# Fitting a minibinder to the loops of a pentapeptide repeat protein

How do you grip a surface where aromatic rings lie among charged and polar groups? The rings invite nonpolar cover, while their neighbours need water or a suitable partner. That is the problem posed by a patch of loops on our target, a pentapeptide repeat-containing protein from the Terrabacteria group.

Here is the target: MTAEELLQRYAAGERDFSGVNLRGAKLQDAELRGINLNGADLSGADLSGADLSGYGYAQRIEPAYSDLSDANLRNANLSWANLEFVDFNRSDLSGADLSFANCEGTYFNDSILIGADFTNVKGGYSLDGADTGFDMES

And here is our starting binder, 91 residues long: MSIIEKLKEILSDPSLSDKEKKNKFFEEVKNYIKENVDDVSEEDFEEMIDLALSYKKSYLVVLVNVAYDLLDLMPDNEKIQEFASLIDKSA

Backbone model:
């Protein structure tokens, strides 16, 4: 699936993109709030500045979380992204650039974060069971 | 030059990459509010937010970063809390 196809289908109201191949996709500043990318391949994708945020429970808008669980995000660029209420549980974020991302309410549980860049990440996020490799250098 | 004029120059500069624009926008807004905290108004905050939204919605995350940094420096400052609240309402 191309970035252009994804954006067109999302704009048309589609939200379920589980398992899609978006390897290397150029999605800079994309507006993808509430998207389901469960199990997708986003390795090497440029998601810098993208809005992937969920709605949280307080807003009473479904879904409460954007679903990027079980996804491949190796070497993806997520810098400056809005990741508020995103589920990355069990995802592979090895080498991903998360610098300056808003991670309020974000879940990285049981994810792989070896070599991921967390420089200036904001918000209260969860790393329960995550593999950081003990080296979280920026 | 006003803060809004400085920010517009950054956003319109063809020699700056998107990353460079975000970094410069972040630093200019943070420094302006920090240096002028006693004088900055709600209207000033709204103009910065409106400029960000008119350019790219992703610049709200840049302003979120500014608000977090300023709240870390001045956690009880009511003007900074107001800025953060206005950003949240614009999301």
């Amino acid at each position: 699936m191309t970035a252009e196809e994804l954006l067109q289908r999302y704009a048309a109201g589609e939200r379920d993109f589980s398992g899609v191949n978006l390897r290397g996709a150029k999605l800079q500043d994309a507006e993808l709030r509430g998207i389901n990318l469960n199990g997708a391949d986003l390795s090497g994708a440029d998601l810098s500045g993208a809005d992937l945020s969920g709605y949280g429970y307080a807003q009473r808008i479904e879904p409460a979380y954007s679903d990027l669980s079980d996804a491949n995000l190796r070497n993806a660029n997520l810098s400056w992204a809005n990741l508020e209420f995103v589920d990355f549980n069990r995802s592979d974020l090895s080498g991903a650039d998360l610098s300056f991302a808003n991670c309020e309410g974000t879940y990285f549980n049981d994810s792989i974060l070896i070599g991921a860049d967390f420089t200036n990440v904001k918000g209260g996020y969860s790393l329960d069971g995550a593999d950081t490799g003990f080296d979280m250098e920026s | 030059m006003s803060i809004i004029e400085k920010l517009k120059e950054i956003l319109s500069d063809p020699s700056l990459s998107d990353k460079e624009k975000k970094n410069k926008f972040f630093e200019e807004v943070k420094n302006y509010i920090k240096e002028n905290v006693d004088d900055v108004s709600e209207e000033d905050f709204e103009e910065m937010i409106d400029l960000a939204l008119s350019y790219k919605k992703s610049y709200l995350v840049v302003l979120v970063n500014v608000a977090y940094d300023l709240l870390d420096l001045m956690p009880d400052n009511e003007k900074i809390q107001e800025f953060a609240s206005l950003i949240d309402k614009s999301a």

Every structure and binding effect we discuss is computed, and none is an experimental finding. At each step, a script edits the best design so far, which I call the parent.

## 1. F26N and Y68K

If the binder undergoes F26N and Y68K, its complex with the target is predicted to form less readily. In the parent, F26 on helix 2 rests against target W80, and Y68 on helix 4 against target K122. The variant cannot be placed reliably. Losing two rings plausibly costs packing, though we cannot divide the blame.

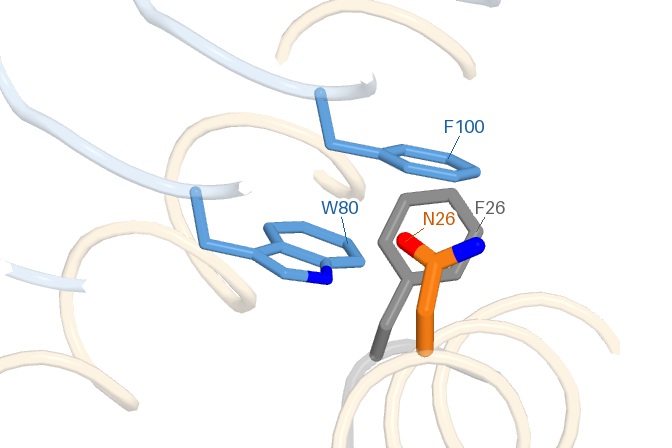
Binder edit F26N near target W80 and F100, with the old side chain gray, the new one orange and target residues blue. Dashes in these pictures mark polar contacts in a single prediction; the text counts only contacts that most of the models share.

## 2. D18Y

Under D18Y, predicted affinity moves downward. Binder D18, on helix 2, sits near target D29, so you might expect removing a like charge to help. But the variant has no dependable pose, and the contacts leave the loss unexplained.

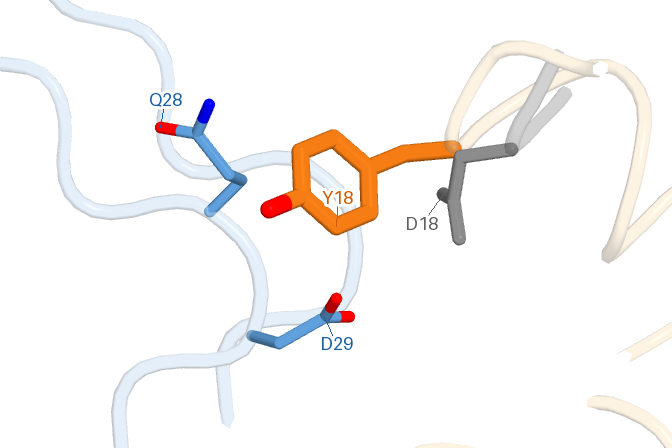
Binder edit D18Y beside target Q28 and D29.

## 3. K22H and N65D

In the K22H, N65D variant, modelled recognition of the target is poorer than in the parent. Binder K22, on helix 2, forms a salt bridge with target D29 and touches W80. Binder N65, on helix 4, meets target W80, F100 and K122 and hydrogen-bonds to the F100 backbone. The new arrangement is uncertain, but histidine is mostly neutral and aspartate lacks the amide's hydrogen-bond donor, so either could hurt.

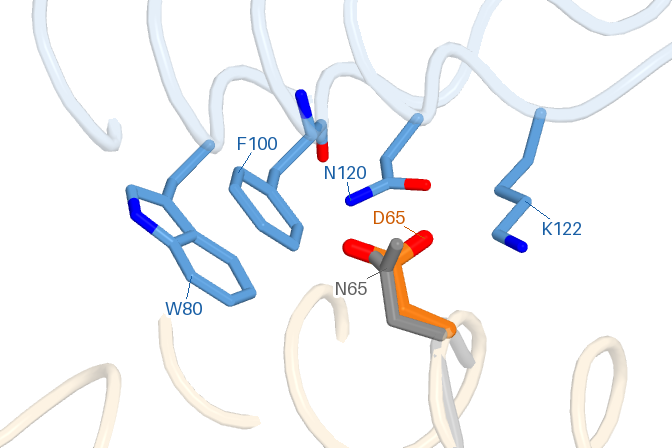
Binder edit N65D, laid onto the parent's pose, with target W80, F100, N120 and K122.

## 4. V62R and D69V

When V62R and D69V enter the parent, predicted binding is weakened. On binder helix 4, V62 lies against target W80, and D69 pairs with target K122. No trustworthy pose emerges, so crowding by arginine and the missing salt bridge are only candidate explanations.

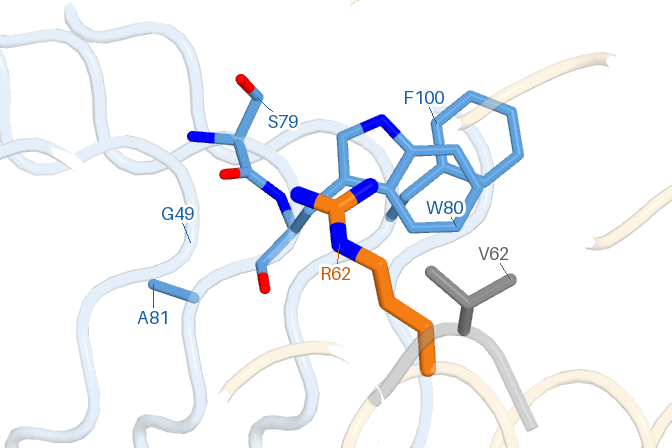
Binder edit V62R, laid onto the parent's pose, among target G49, S79, W80, A81 and F100.

## 5. N65Q and Y68R

After N65Q and Y68R, the binder is expected to lose affinity. Both original side chains touch target K122, and we cannot say where their replacements settle. Glutamine may overshoot the backbone hydrogen bond, or arginine may repel that lysine.

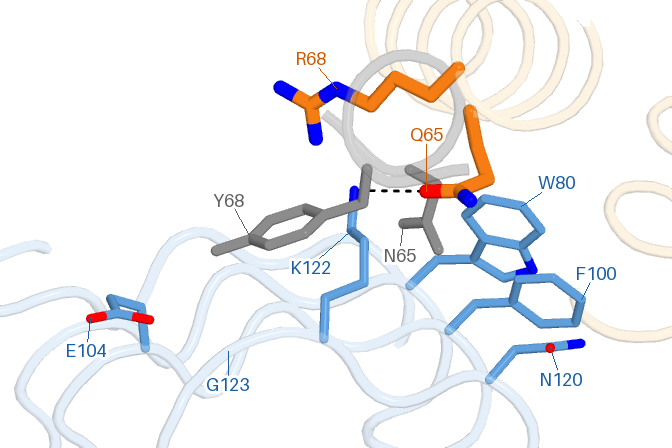
Binder edits N65Q and Y68R with target W80, F100, E104, N120, K122 and G123.

## 6. V64T and Y68S

With V64T and Y68S, the complex is predicted to form less readily. Binder V64, on helix 4, only grazes target N102, while binder Y68 leans on target K122. I suspect serine is too small to replace the ring, but the edits come together and the variant's placement is unclear.

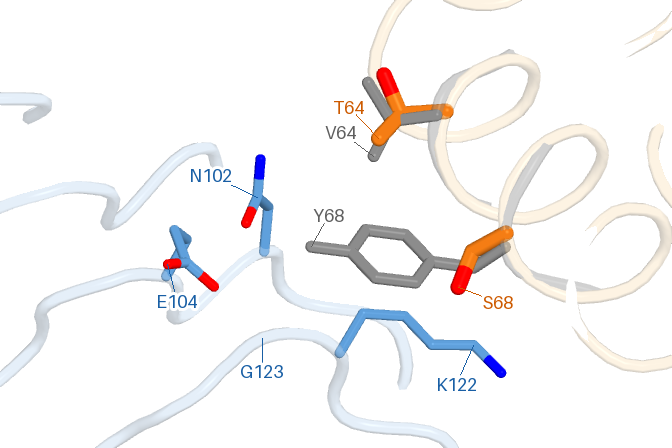
Binder edits Y68S and V64T near target N102, E104, K122 and G123.

## 7. N23Q and K56W

Under N23Q and K56W, computed affinity falls. Binder N23, on helix 2, just brushes target W80, and binder K56, in a loop, forms a salt bridge with target D29. The variant's pose is unresolved, but tryptophan cannot supply that charge, which may account for the loss. Our parent is still the starting design.

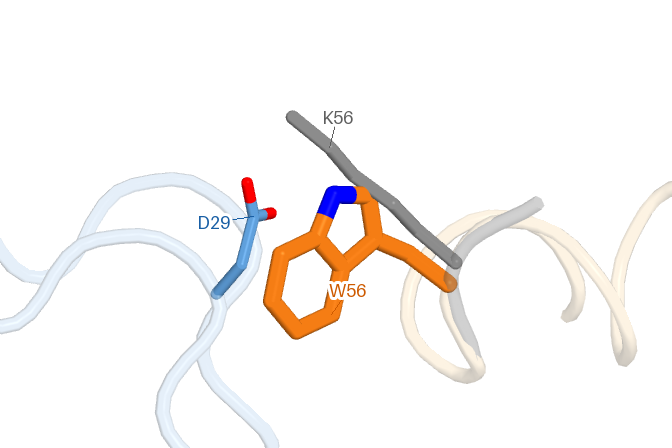
Binder edit K56W beside target D29.

## 8. N23L

In the N23L variant, predicted recognition is greatly improved over the parent. Where asparagine hardly reaches target W80, leucine settles against both W80 and F100. Elsewhere, binder Y68 gains contact with target G123. The likely lesson is that these rings prefer a branched hydrocarbon here to a polar amide. This design becomes the parent.

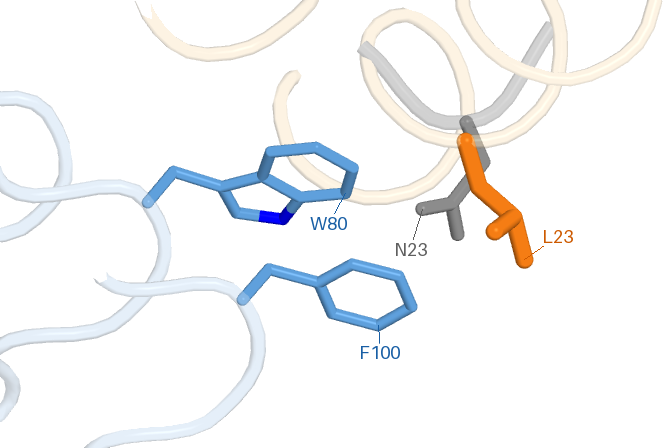
Binder edit N23L with target W80 and F100.

## 9. L23M and K56R

When L23M and K56R are introduced, modelled binding is weakened. Arginine preserves the salt bridge to target D29, whereas methionine keeps target F100 but loses W80. That points toward the value of leucine's shape, without clearing the arginine. We keep neither edit.

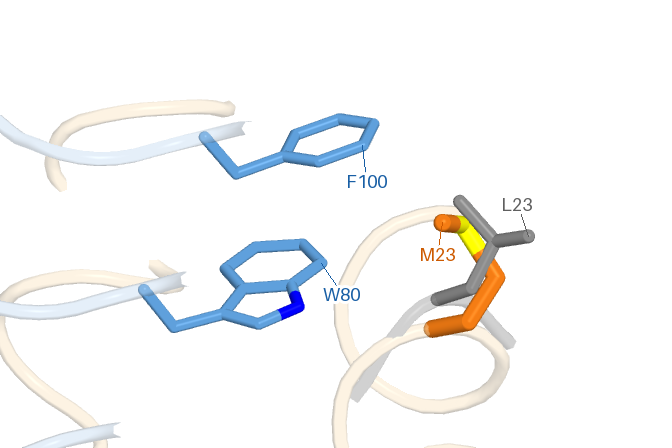
Binder edit L23M with target W80 and F100.

## 10. N65A

After N65A, expected affinity is about level with the parent's. Alanine still touches target K122, but gives up W80, F100 and the backbone hydrogen bond. Perhaps those contacts only just repay the cost of stripping water from asparagine. The parent stays, with N65.

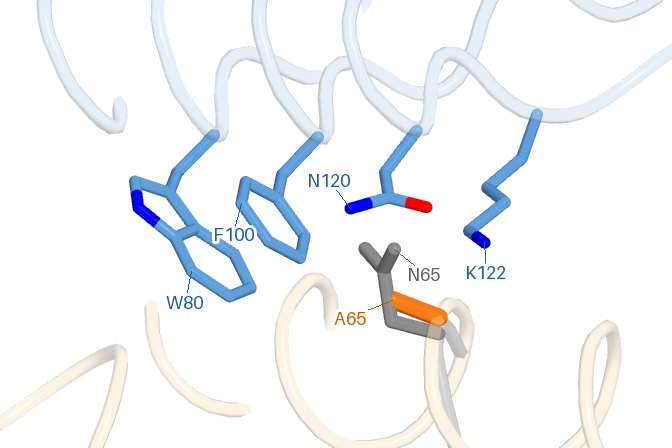
Binder edit N65A among target W80, F100, N120 and K122.

## 11. Y68L

If the binder undergoes Y68L, the complex is predicted to form far less readily. Leucine retains target K122 but loses G123. Notice how the change spreads: binder V61 loses target A81 and N82, and binder N65 loses target K122. Tyrosine may help seat this whole stretch of helix 4, and it stays.

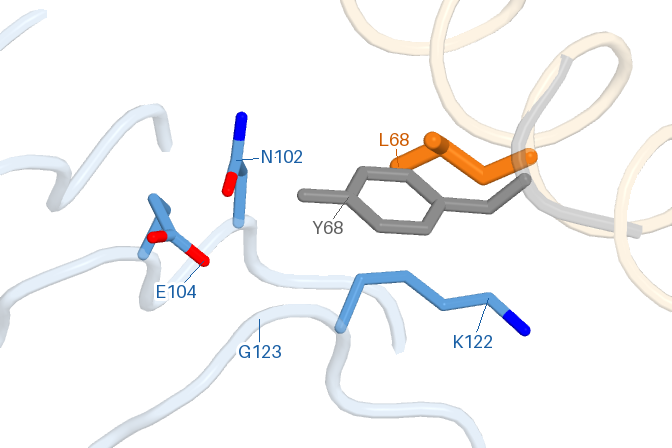
Binder edit Y68L near target N102, E104, K122 and G123.

## 12. K22R and V61N

Under K22R and V61N, predicted affinity moves upward. Arginine keeps lysine's contacts with target D29 and W80 and adds S48. On helix 4, asparagine trades valine's packing against target W80 and A81 for a hydrogen bond to the W80 backbone, still touching N82. Binder D18 also no longer sits close to target D29. Any of these changes could contribute, and both edits pass into the new parent.

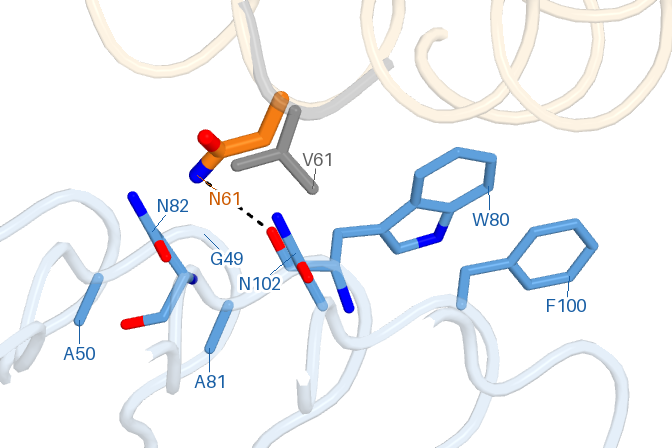
Binder edit V61N among target residues including W80, A81 and N82.

## 13. K57A and Y68F

In the K57A, Y68F variant, computed recognition is far poorer than in the parent. Binder position 57, on helix 4, skims target E31 both before and after. Phenylalanine, like leucine earlier, holds target K122 but loses G123. This suggests that tyrosine's hydroxyl matters, although removing a positive charge near target E31 could also cost something.

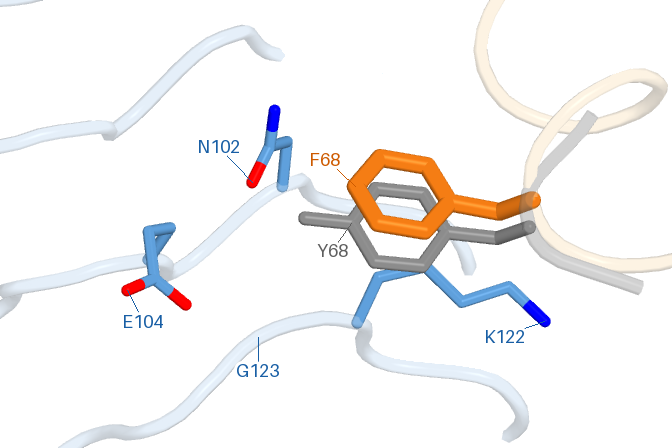
Binder edit Y68F near target N102, E104, K122 and G123.

## 14. R22H

When R22H is introduced into the parent, predicted binding is sharply weakened. Histidine still touches target W80, but the D29 salt bridge and S48 contact disappear. With the edit isolated this time, we can infer that the position favors length and positive charge.

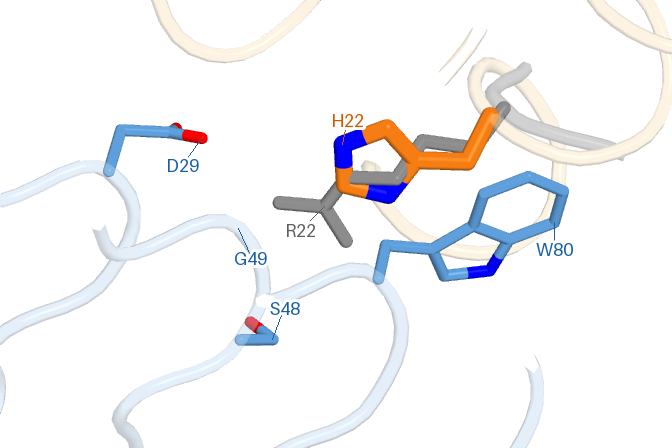
Binder edit R22H with target D29, S48, G49 and W80.

## 15. S58N and N65E

After S58N and N65E, the binder is expected to show a large loss in affinity. Binder S58, on helix 4, hydrogen-bonds to target D29 and nestles against G49, while binder N65 lies against target W80, F100 and K122. The variant has no reliable placement. Asparagine may crowd the serine's niche. And since alanine is tolerated at 65, any harm from glutamate probably reflects added charge or bulk.

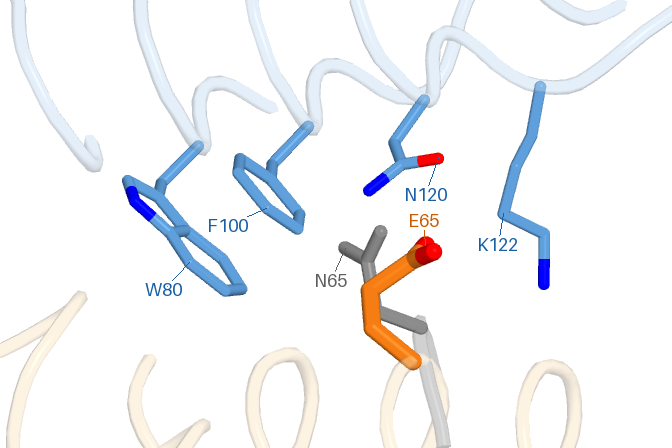
Binder edit N65E among target W80, F100, N120 and K122.

## 16. K19E

If the binder undergoes K19E, its complex is predicted to form more readily. Binder K19, on helix 2, makes no lasting contact with the target, whereas glutamate hydrogen-bonds to target W80. Presumably the carboxylate accepts a bond from the indole NH, which lysine's side chain cannot do. We keep this edit.

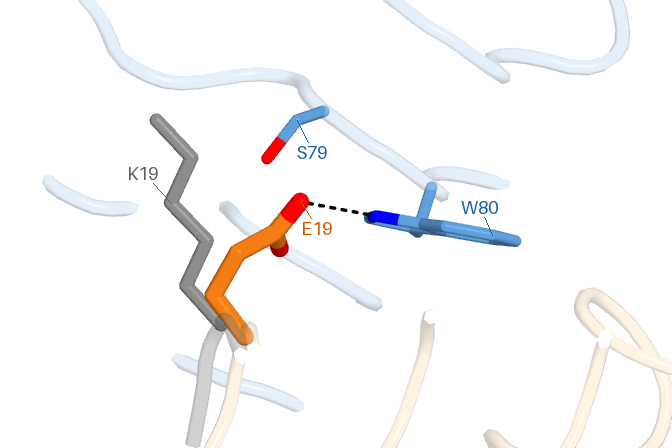
Binder edit K19E beside target S79 and W80.

## What this target asks of a binder

The best design carries K19E, K22R, N23L and V61N, and is predicted to bind far better than the start.

Its sequence is: MSIIEKLKEILSDPSLSDEEKRLKFFEEVKNYIKENVDDVSEEDFEEMIDLALSYKKSYLNVLVNVAYDLLDLMPDNEKIQEFASLIDKSA

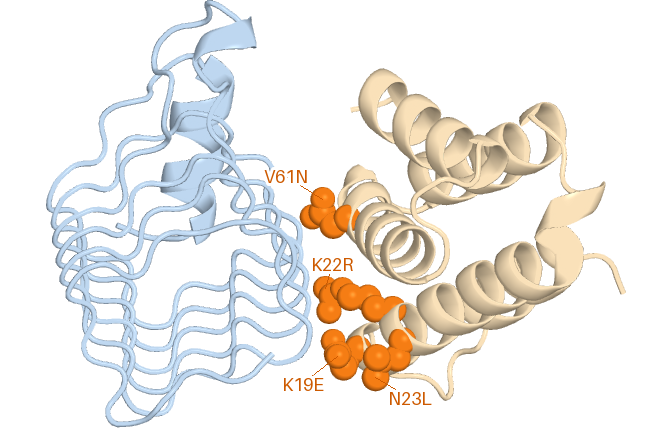
The final complex, with the target pale blue, the binder pale orange and side chains that differ from the start as orange spheres.

The predictions favor surrounding target W80 and F100 with both nonpolar and polar partners. In the final binder, L23 covers F100, V62 covers W80, and F26 touches both. Glutamate at binder position 19 hydrogen-bonds to W80, and asparagine at 61 bonds to its backbone, though N61's benefit is never separated from R22's.

Around target D29, they favor long, positive side chains at binder positions 22 and 56, with a small hydrogen-bonding serine at 58. At target K122 and G123, they favor tyrosine at binder position 68, with aspartate at 69 pairing with the lysine. Our evidence for binder positions 26, 56, 58, 62 and 69 rests on contacts and paired edits, so hold it more loosely.

The clearest things to avoid, by these predictions, are histidine at binder position 22 and replacing the tyrosine at 68. Position 65 tolerates alanine despite its many contacts, so a residue that looks busy is not necessarily carrying the interface.